Scientist: The target is a DUF1788 domain-containing protein from Lactobacillaceae, with this sequence: MEEFETLSDKFERLEKKILKEDFQNNAGLSNEIGYYIFTYNPKLELEVRDRIIDLQKNMSSSLSIKIFNIYEVVMDYINHFQYQQPLIQMEKSDGLNEVSVQINNVLEMDEDNNIIVQHINSNLQSTKSVIFLTGIGQIYPILRAHKILNTMTQIIDQYPVIMFYPGNYDGLNLKAFGKVEDSNYYRAFSI

The starting minibinder is: MSEEERKKLIEKLRKYIEEKFILILIKGFSIPEVMAEIKKAVEEGDYEKAKRIAEEFLKEVEER

Predicted structure:
């Protein structure tokens, strides 16, 4: 179905959508979830990043777009507390699955108000904004898209949120990079 | 090479790369992206290219 839609067409559709008053206000309704997933071909990652920045700049007079690169948020936290060497050593001794568990532990991902959500929330203001989540492919599989969405929706409900996801989403199943099982998330709209 | 042998090669190269996952992550490289290149080389029947892609990727990760 989307094989005939170019990236440019998809960004044009996104731009029209985020400018609509009802989109911008939907996140303020108590029983509606303003969370959306923008899927893209992973090979277009660099172009997607450029277009996101351009969209933010082009919209700055009309709409505040707050961009959070999840990979950078996580790396900044890891580097700030100097966890690099313990994590590298743990991968060598115990393997990637154990490292993934420990990264999720230090990010407090068992809590809805985890380190990532706290960072995002502390960088939001009372102005009308749209939140863009990026960097999902860079942090996969250490931190899964559904985990971010599940915890974030519990705390951050005043703004529409768009996750840029390198893969597929059919309203039920997330598939990273087109084929890799990621997990289920039922509470977002596909863009 | 049979389809099963090609799948085993791809998995072997994935495990080889993933032994350095945290280093790859810290330096900002992409395992899914390099695996897509490896899979394409395997699908084209160029198995030596697939092995070379994996080896050169880790060399670049180590050197950068």
């Amino acid at each position: 179905m989307e094989e005939f839609e170019t990236l440019s067409d998809k960004f044009e559709r996104l731009e029209k959508k985020i400018l609509k008053e009802d989109f911008q206000n939907n996140a303020g309704l108590s029983n509606e979830i303003g969370y959306y997933i923008f899927t893209y071909n992973p090979k277009l990652e660099l172009e997607v990043r450029d277009r996101i920045i351009d969209l933010q700049k082009n919209m700055s007079s009309s709409l505040s777009i707050k961009i959070f690169n999840i990979y950078e948020v996580v790396m900044d936290y890891i580097n700030h507390f100097q966890y690099q060497q313990p994590l590298i050593q743990m991968e060598k001794s115990d393997g990637l699955n154990e490292v993934s568990v420990q990264i999720n532990n230090v990010l407090e991902m068992d809590e809805d108000n985890n380190i990532i959500v706290q960072h995002i929330n502390s960088n939001l203001q009372s102005t009308k904004s749209v939140i863009f989540l990026t960097g999902i492919g860079q942090i996969y599989p250490i931190l899964r898209a559904h985990k971010i969405l599940n915890t974030m929706t519990q705390i951050i409900d005043q703004y529409p949120v768009i996750m840029f996801y390198p893969g597929n989403y059919d309203g039920l199943n997330l598939k990273a990079f087109g084929k890799v099982e990621d997990s289920n998330y039922y509470r977002a709209f596909s863009i | 090479m049979s389809e099963e042998e090609r799948k085993k090669l791809i998995e072997k190269l994935r495990k080889y790369i993933e032994e350095k996952f945290i280093l790859i992550l810290i330096k900002g490289f992409s395992i899914p992206e390099v695996m897509a290149e490896i899979k394409k080389a395997v699908e084209e029947g160029d198995y030596e290219k697939a092995k070379r892609i994996a080896e050169e990727f880790l060399k670049e990760v180590e050197e950068r």

Colleague: All structures and outcomes here are computed rather than measured, so real binding may differ.

Scientist: How does E19F, in the binder's first helix, alter the interaction?

Colleague: It is predicted to weaken it. An acidic side chain becomes aromatic, but neither version can be placed reliably on the target, so contacts offer no explanation.

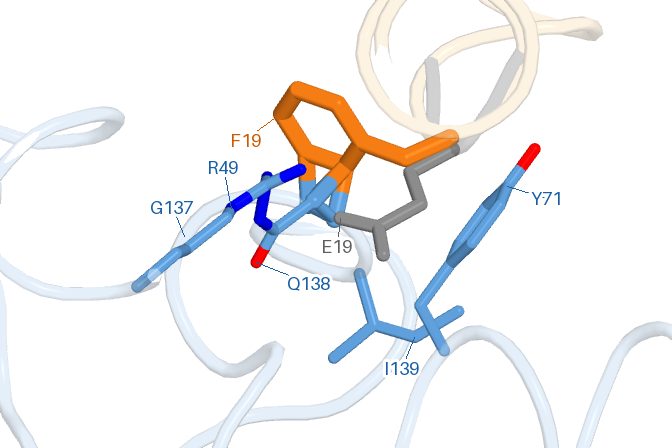
E19F near target R49, Y71 and Q138, with the old side chain gray, the new one orange and target residues blue. These views use one predicted model apiece and draw its polar contacts as dashes; some don't hold up in repeat predictions, and the text doesn't count them.

Scientist: Does the neighboring K20M keep, gain or lose binding?

Colleague: It is expected to lose binding. Methionine removes a positive charge and adds a hydrophobic chain, yet the binder still finds no dependable position.

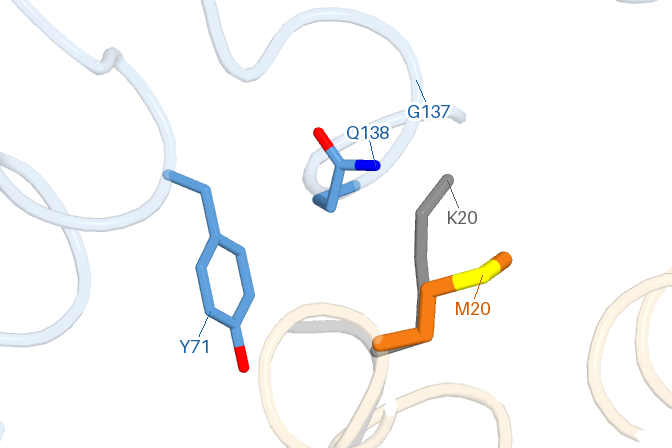
K20M with target Y71, G137 and Q138.

Scientist: Is E33R, in the second helix, a better binder than the parent?

Colleague: No, a poorer one in the prediction. The charge flips from negative to positive, with the placement uncertain both before and after.

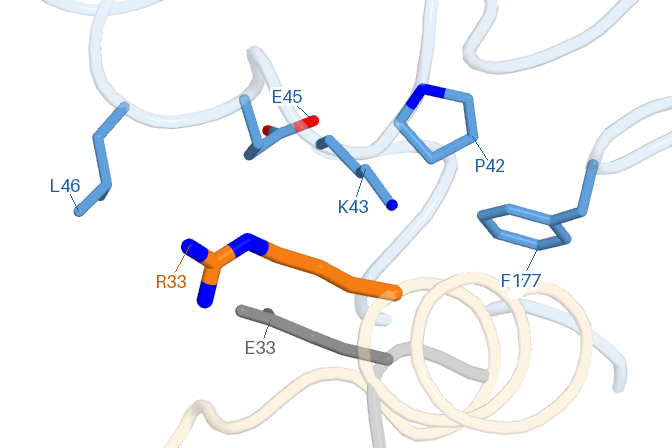
E33R with target P42, K43, E45, L46 and F177.

Scientist: Does F21H+L25Y make the association less stable?

Colleague: Yes, the modelled association is less stable. Both mutations put polar groups at hydrophobic positions in the first helix. Their effects can't be separated, and no trustworthy interface appears.

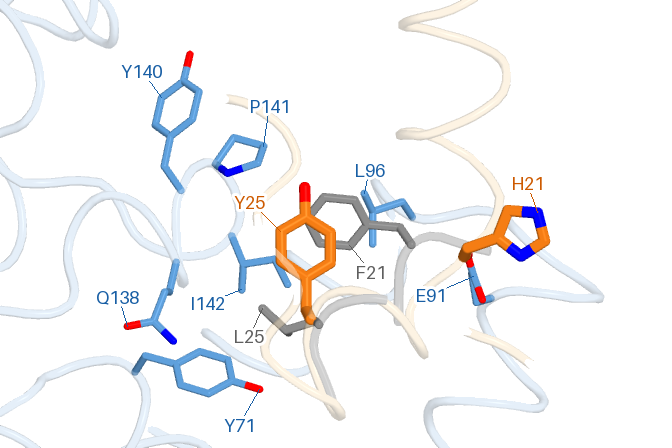
F21H+L25Y with target Y71, E91, L96, Y140, P141 and I142.

Scientist: What does I26M do to the interaction?

Colleague: It diminishes the predicted interaction. A branched side chain in the first helix becomes longer and more flexible, but the complex is too uncertain to say why that hurts.

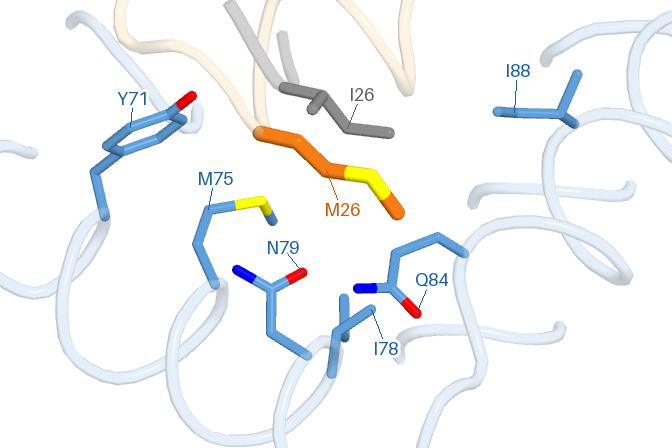
I26M with target Y71, M75, I78, Q84 and I88.

Scientist: Is binding kept, gained or lost with L25A?

Colleague: The prediction is a loss. Alanine strips away most of leucine's hydrophobic surface, though without a settled pose I can't point to a missing contact. The starting design remains the parent.

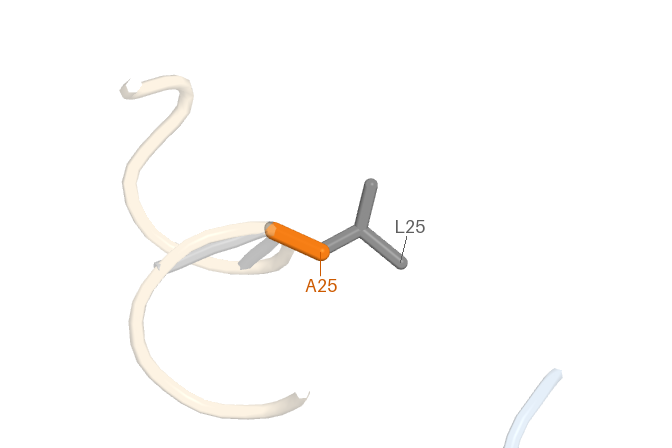
Close-up of L25A, with no target residue near enough to draw.

Scientist: Does K40E, in the second helix, bind better than the parent?

Colleague: Yes, it is predicted to bind far better. The binder now takes a well-defined position, with its E40 lying against K43 in a target loop and forming a salt bridge to it. The original lysine would bring like charges together there, so the reversal plausibly turns repulsion into attraction. This mutant becomes the parent.

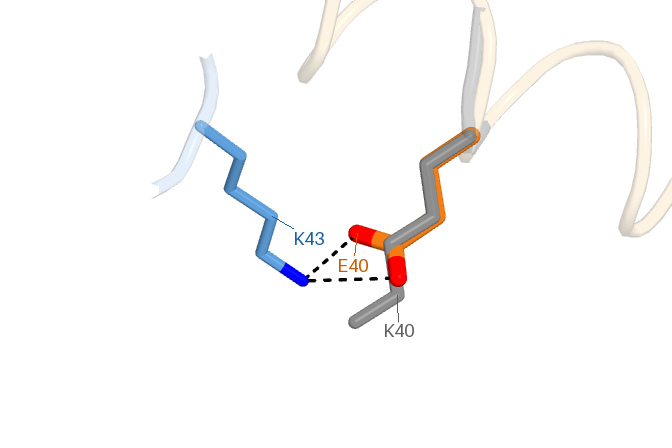
K40E with target K43.

Scientist: Does I26N destabilize the association?

Colleague: Yes, greatly, according to the model. The binder's I26 rests against target Q84 and I88, while its backbone hydrogen-bonds to target Y71. With asparagine the pose becomes unreliable. I infer that this particular parent depends on the hydrophobic packing that the polar amide gives up.

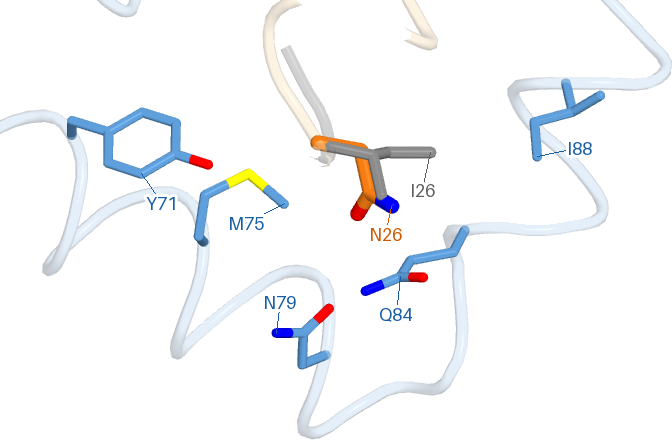
I26N with target Y71, M75, Q84 and I88.

Scientist: How does E19K change the interaction?

Colleague: It leaves the predicted interaction about the same. Glutamate and lysine both only graze target E91, which may be why reversing this charge matters so little. The parent stays.

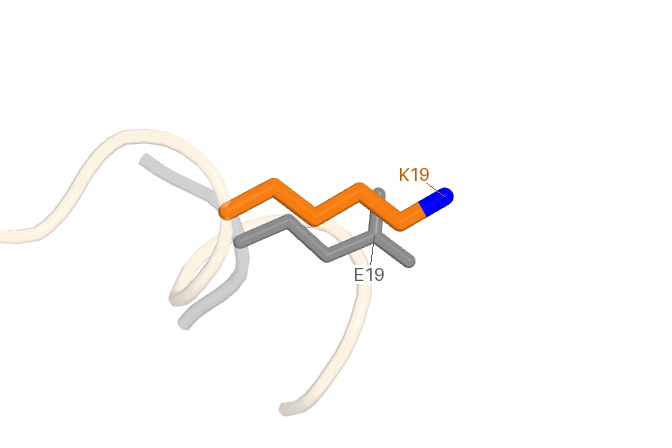
Close-up of E19K, with no target residue within drawing range.

Scientist: Should I22M, in the first helix, keep, gain or lose binding?

Colleague: It is expected to gain binding. Both residues nestle against L87, I88, E91 and V99 on the target's helices, and both make a backbone hydrogen bond to E91. Since the partners are unchanged, the contacts don't explain the gain, though flexible methionine may fit this largely hydrophobic pocket more comfortably. I22M joins K40E in the parent.

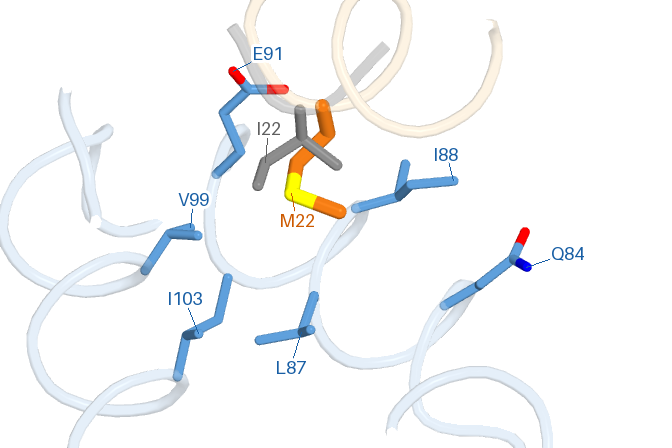
I22M with target L87, I88, E91 and V99.

Scientist: Is F21H+F29Y a better binder than that parent?

Colleague: No, it is modelled as far poorer, and its placement becomes uncertain. In the parent, F21 sits against target L96, P141 and I142 and has a backbone hydrogen bond to E91, while F29, in the binder's loop, just brushes target Q138. Polar histidine may suit that hydrophobic patch badly, and both mutants containing it fare worse. It never appears alone, however, so F29Y could also be responsible.

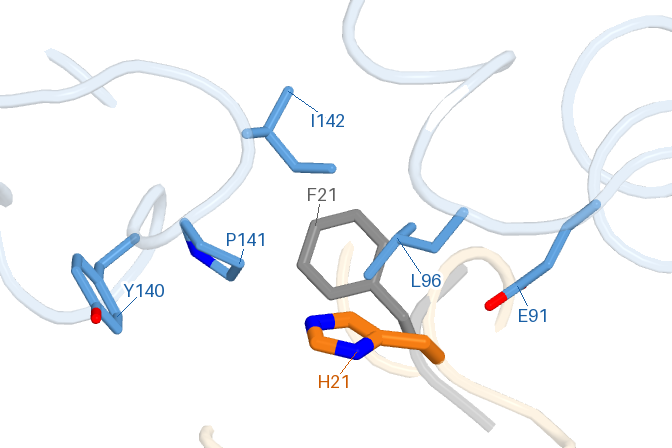
F21H with target E91, L96, Y140, P141 and I142.

Scientist: Is the association less stable with Y16K?

Colleague: Yes, the computed association is much less stable. Y16, in the first helix, has no consistent contact with the target, yet lysine leaves the binder without a reliable pose. The aromatic ring may support the binder's own fold, but the interface contacts can't establish that.

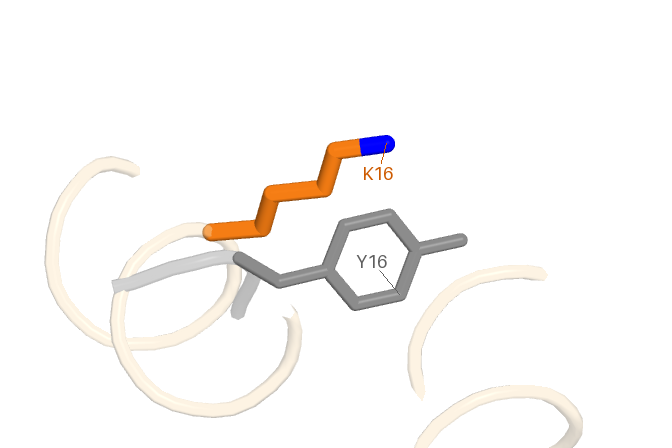
Close-up of Y16K, with no target residue close enough to show.

Scientist: What effect does F29R have on the interaction?

Colleague: The predicted interaction is greatly diminished, and the pose is no longer dependable. The phenylalanine's glancing contact with target Q138 seems too small to account for that. Perhaps it shapes the loop between the binder's helices in a way that charged arginine cannot.

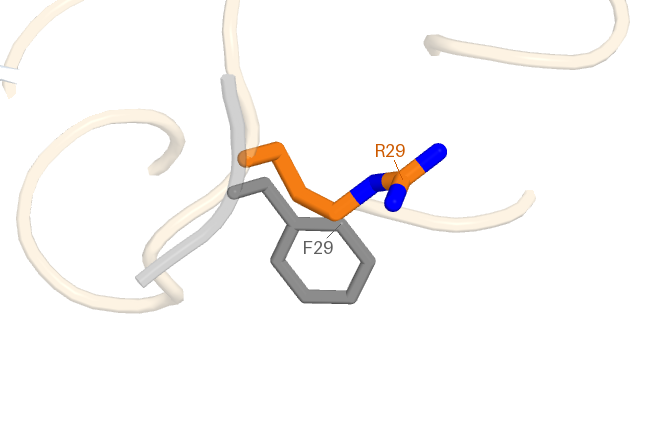
Close-up of F29R, with no target residue in range.

Scientist: Does M22F keep binding, gain it or lose it?

Colleague: A large loss is expected. Methionine occupies the pocket formed by target L87, I88, E91 and V99, whereas phenylalanine gives no convincing placement. As isoleucine also fits there, hydrophobicity alone is apparently not enough, and the rigid ring is probably too bulky.

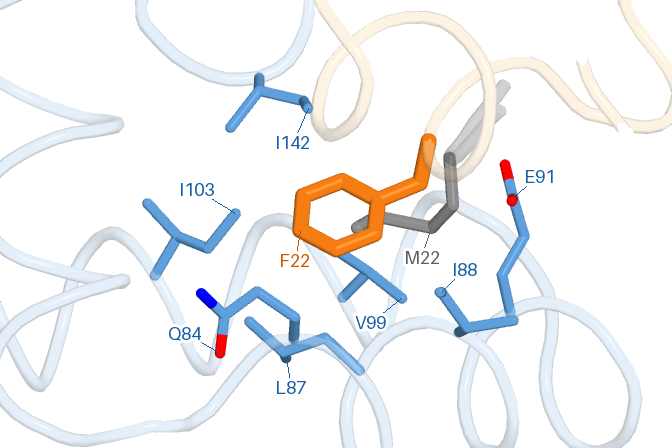
M22F with target L87, I88, E91, V99 and I103.

Scientist: Does E33D make a better binder than the parent?

Colleague: No, a far poorer one by prediction. The binder's E33 lies against target P42 and E45, but the shorter aspartate holds no lasting contact, and the pose shifts. Binder M22 picks up target L96, while E18 loses it. The binder also loses G28's backbone hydrogen bond to Q138 and P32's contact with P42. The charge is unchanged, so reach seems to matter, although length alone doesn't help in the earlier E33R.

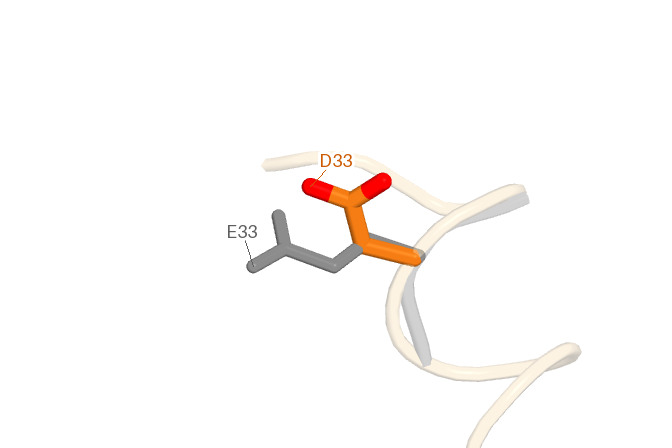
Close-up of E33D, with no target residue near enough to appear.

Scientist: Does M22I+I31M lower the stability of the association?

Colleague: Yes, predicted stability falls. Isoleucine at 22 keeps the same pocket partners and backbone hydrogen bond. In the second helix, I31 rests on target Y140, whereas methionine only skims G137, Y140 and F177. Binder F21 gains contact with Y140, and E33 loses P42. Looser packing at 31 may contribute, but M22I also undoes an earlier gain, so I can't single out I31M.

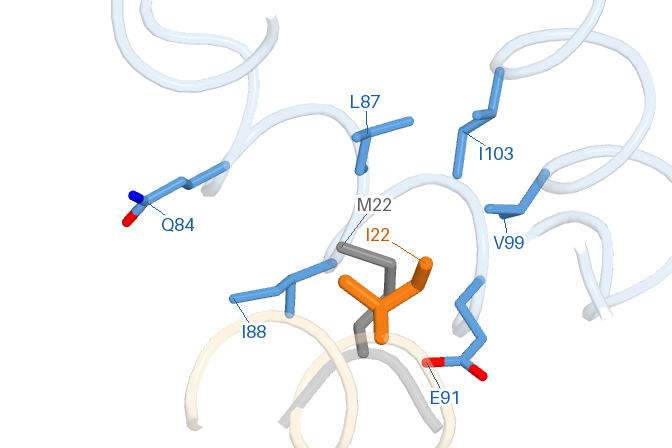
M22I with target L87, I88, E91 and V99.

Scientist: How is the interaction affected by A36V, in the second helix?

Colleague: It is essentially unaltered in the model. Valine keeps alanine's contacts with target P42 and K43 and also reaches F177. Meanwhile, binder P32 loses target P166, and E33 loses E45. The gain and losses may cancel, and the parent keeps alanine.

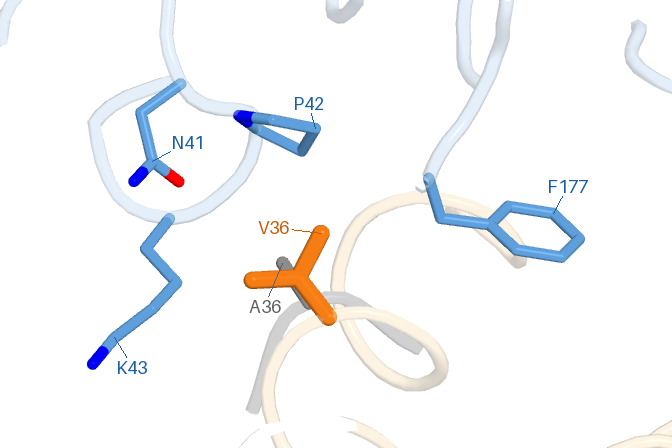
A36V with target N41, P42, K43 and F177.

Scientist: Is L25F+I26N likely to keep, gain or lose binding?

Colleague: It is predicted to gain binding, and it becomes the parent. Like leucine, the binder's F25 lies against target Y71 and M75 with a backbone hydrogen bond to Y71, but its ring extends to I78 and I139 too. N26 trades isoleucine's packing against Q84 and I88 for light touches on those residues, Y71 and M75.

Broader hydrophobic contact at 25 may make the packing at 26 dispensable. Still, L25F never appears alone, and the earlier I26N mutant also lacks M22, so the credit belongs to the pair in this background.

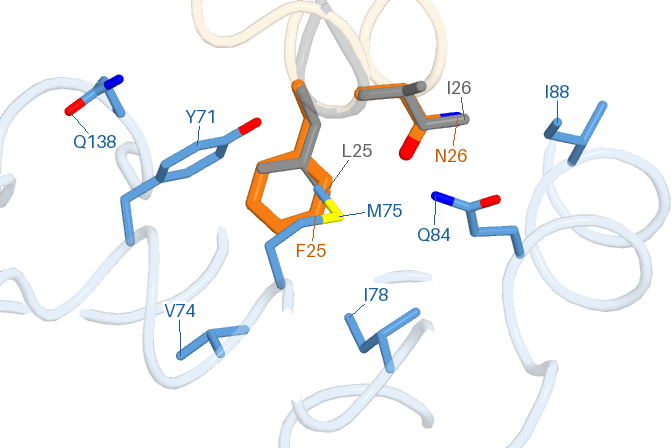
L25F+I26N with target Y71, M75, I78, Q84 and I88.

Scientist: Which design is best overall?

Colleague: The one carrying I22M+L25F+I26N+K40E, which has a confidently modelled interface and is predicted to bind far better than the start: MSEEERKKLIEKLRKYIEEKFMLIFNKGFSIPEVMAEIKEAVEEGDYEKAKRIAEEFLKEVEER

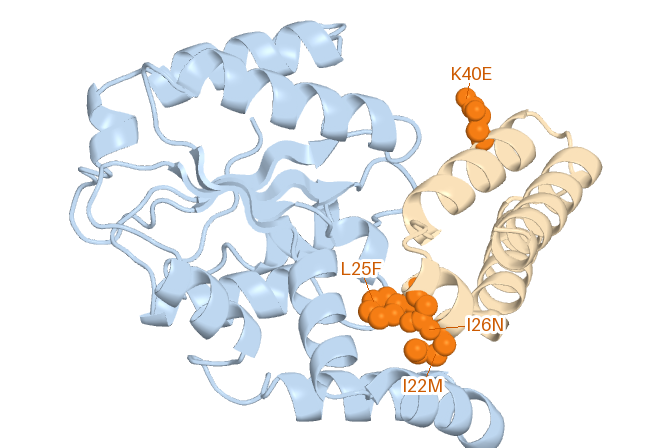
The final complex, with the target pale blue, the binder pale orange and side chains that differ from the start as orange spheres.

Scientist: What does this target want from a binder?

Colleague: The predictions favor hydrophobic side chains along the first helix: F21 against target L96, P141 and I142, flexible M22 in the pocket by L87, I88 and V99, and aromatic F25, paired with N26, reaching Y71, M75, I78 and I139. Backbone hydrogen bonds join binder 21 and 22 to target E91, 25 to Y71, and G28 to Y71 and Q138.

On the second helix, they favor an acidic residue at 40 facing target K43, and glutamate at 33 against P42 and E45. Binder I31 and P32 cover target Y140, and K39 forms a salt bridge with D170, though no mutant isolates their contributions. Position 19 tolerates either charge, and 36 accepts alanine or valine.

The predictions argue against lysine at 40, an aromatic ring at 22, aspartate at 33, N26 without the accompanying changes and, less certainly, histidine at 21. They also disfavor replacing Y16 or F29 with a positive residue, even though neither has much contact with the target.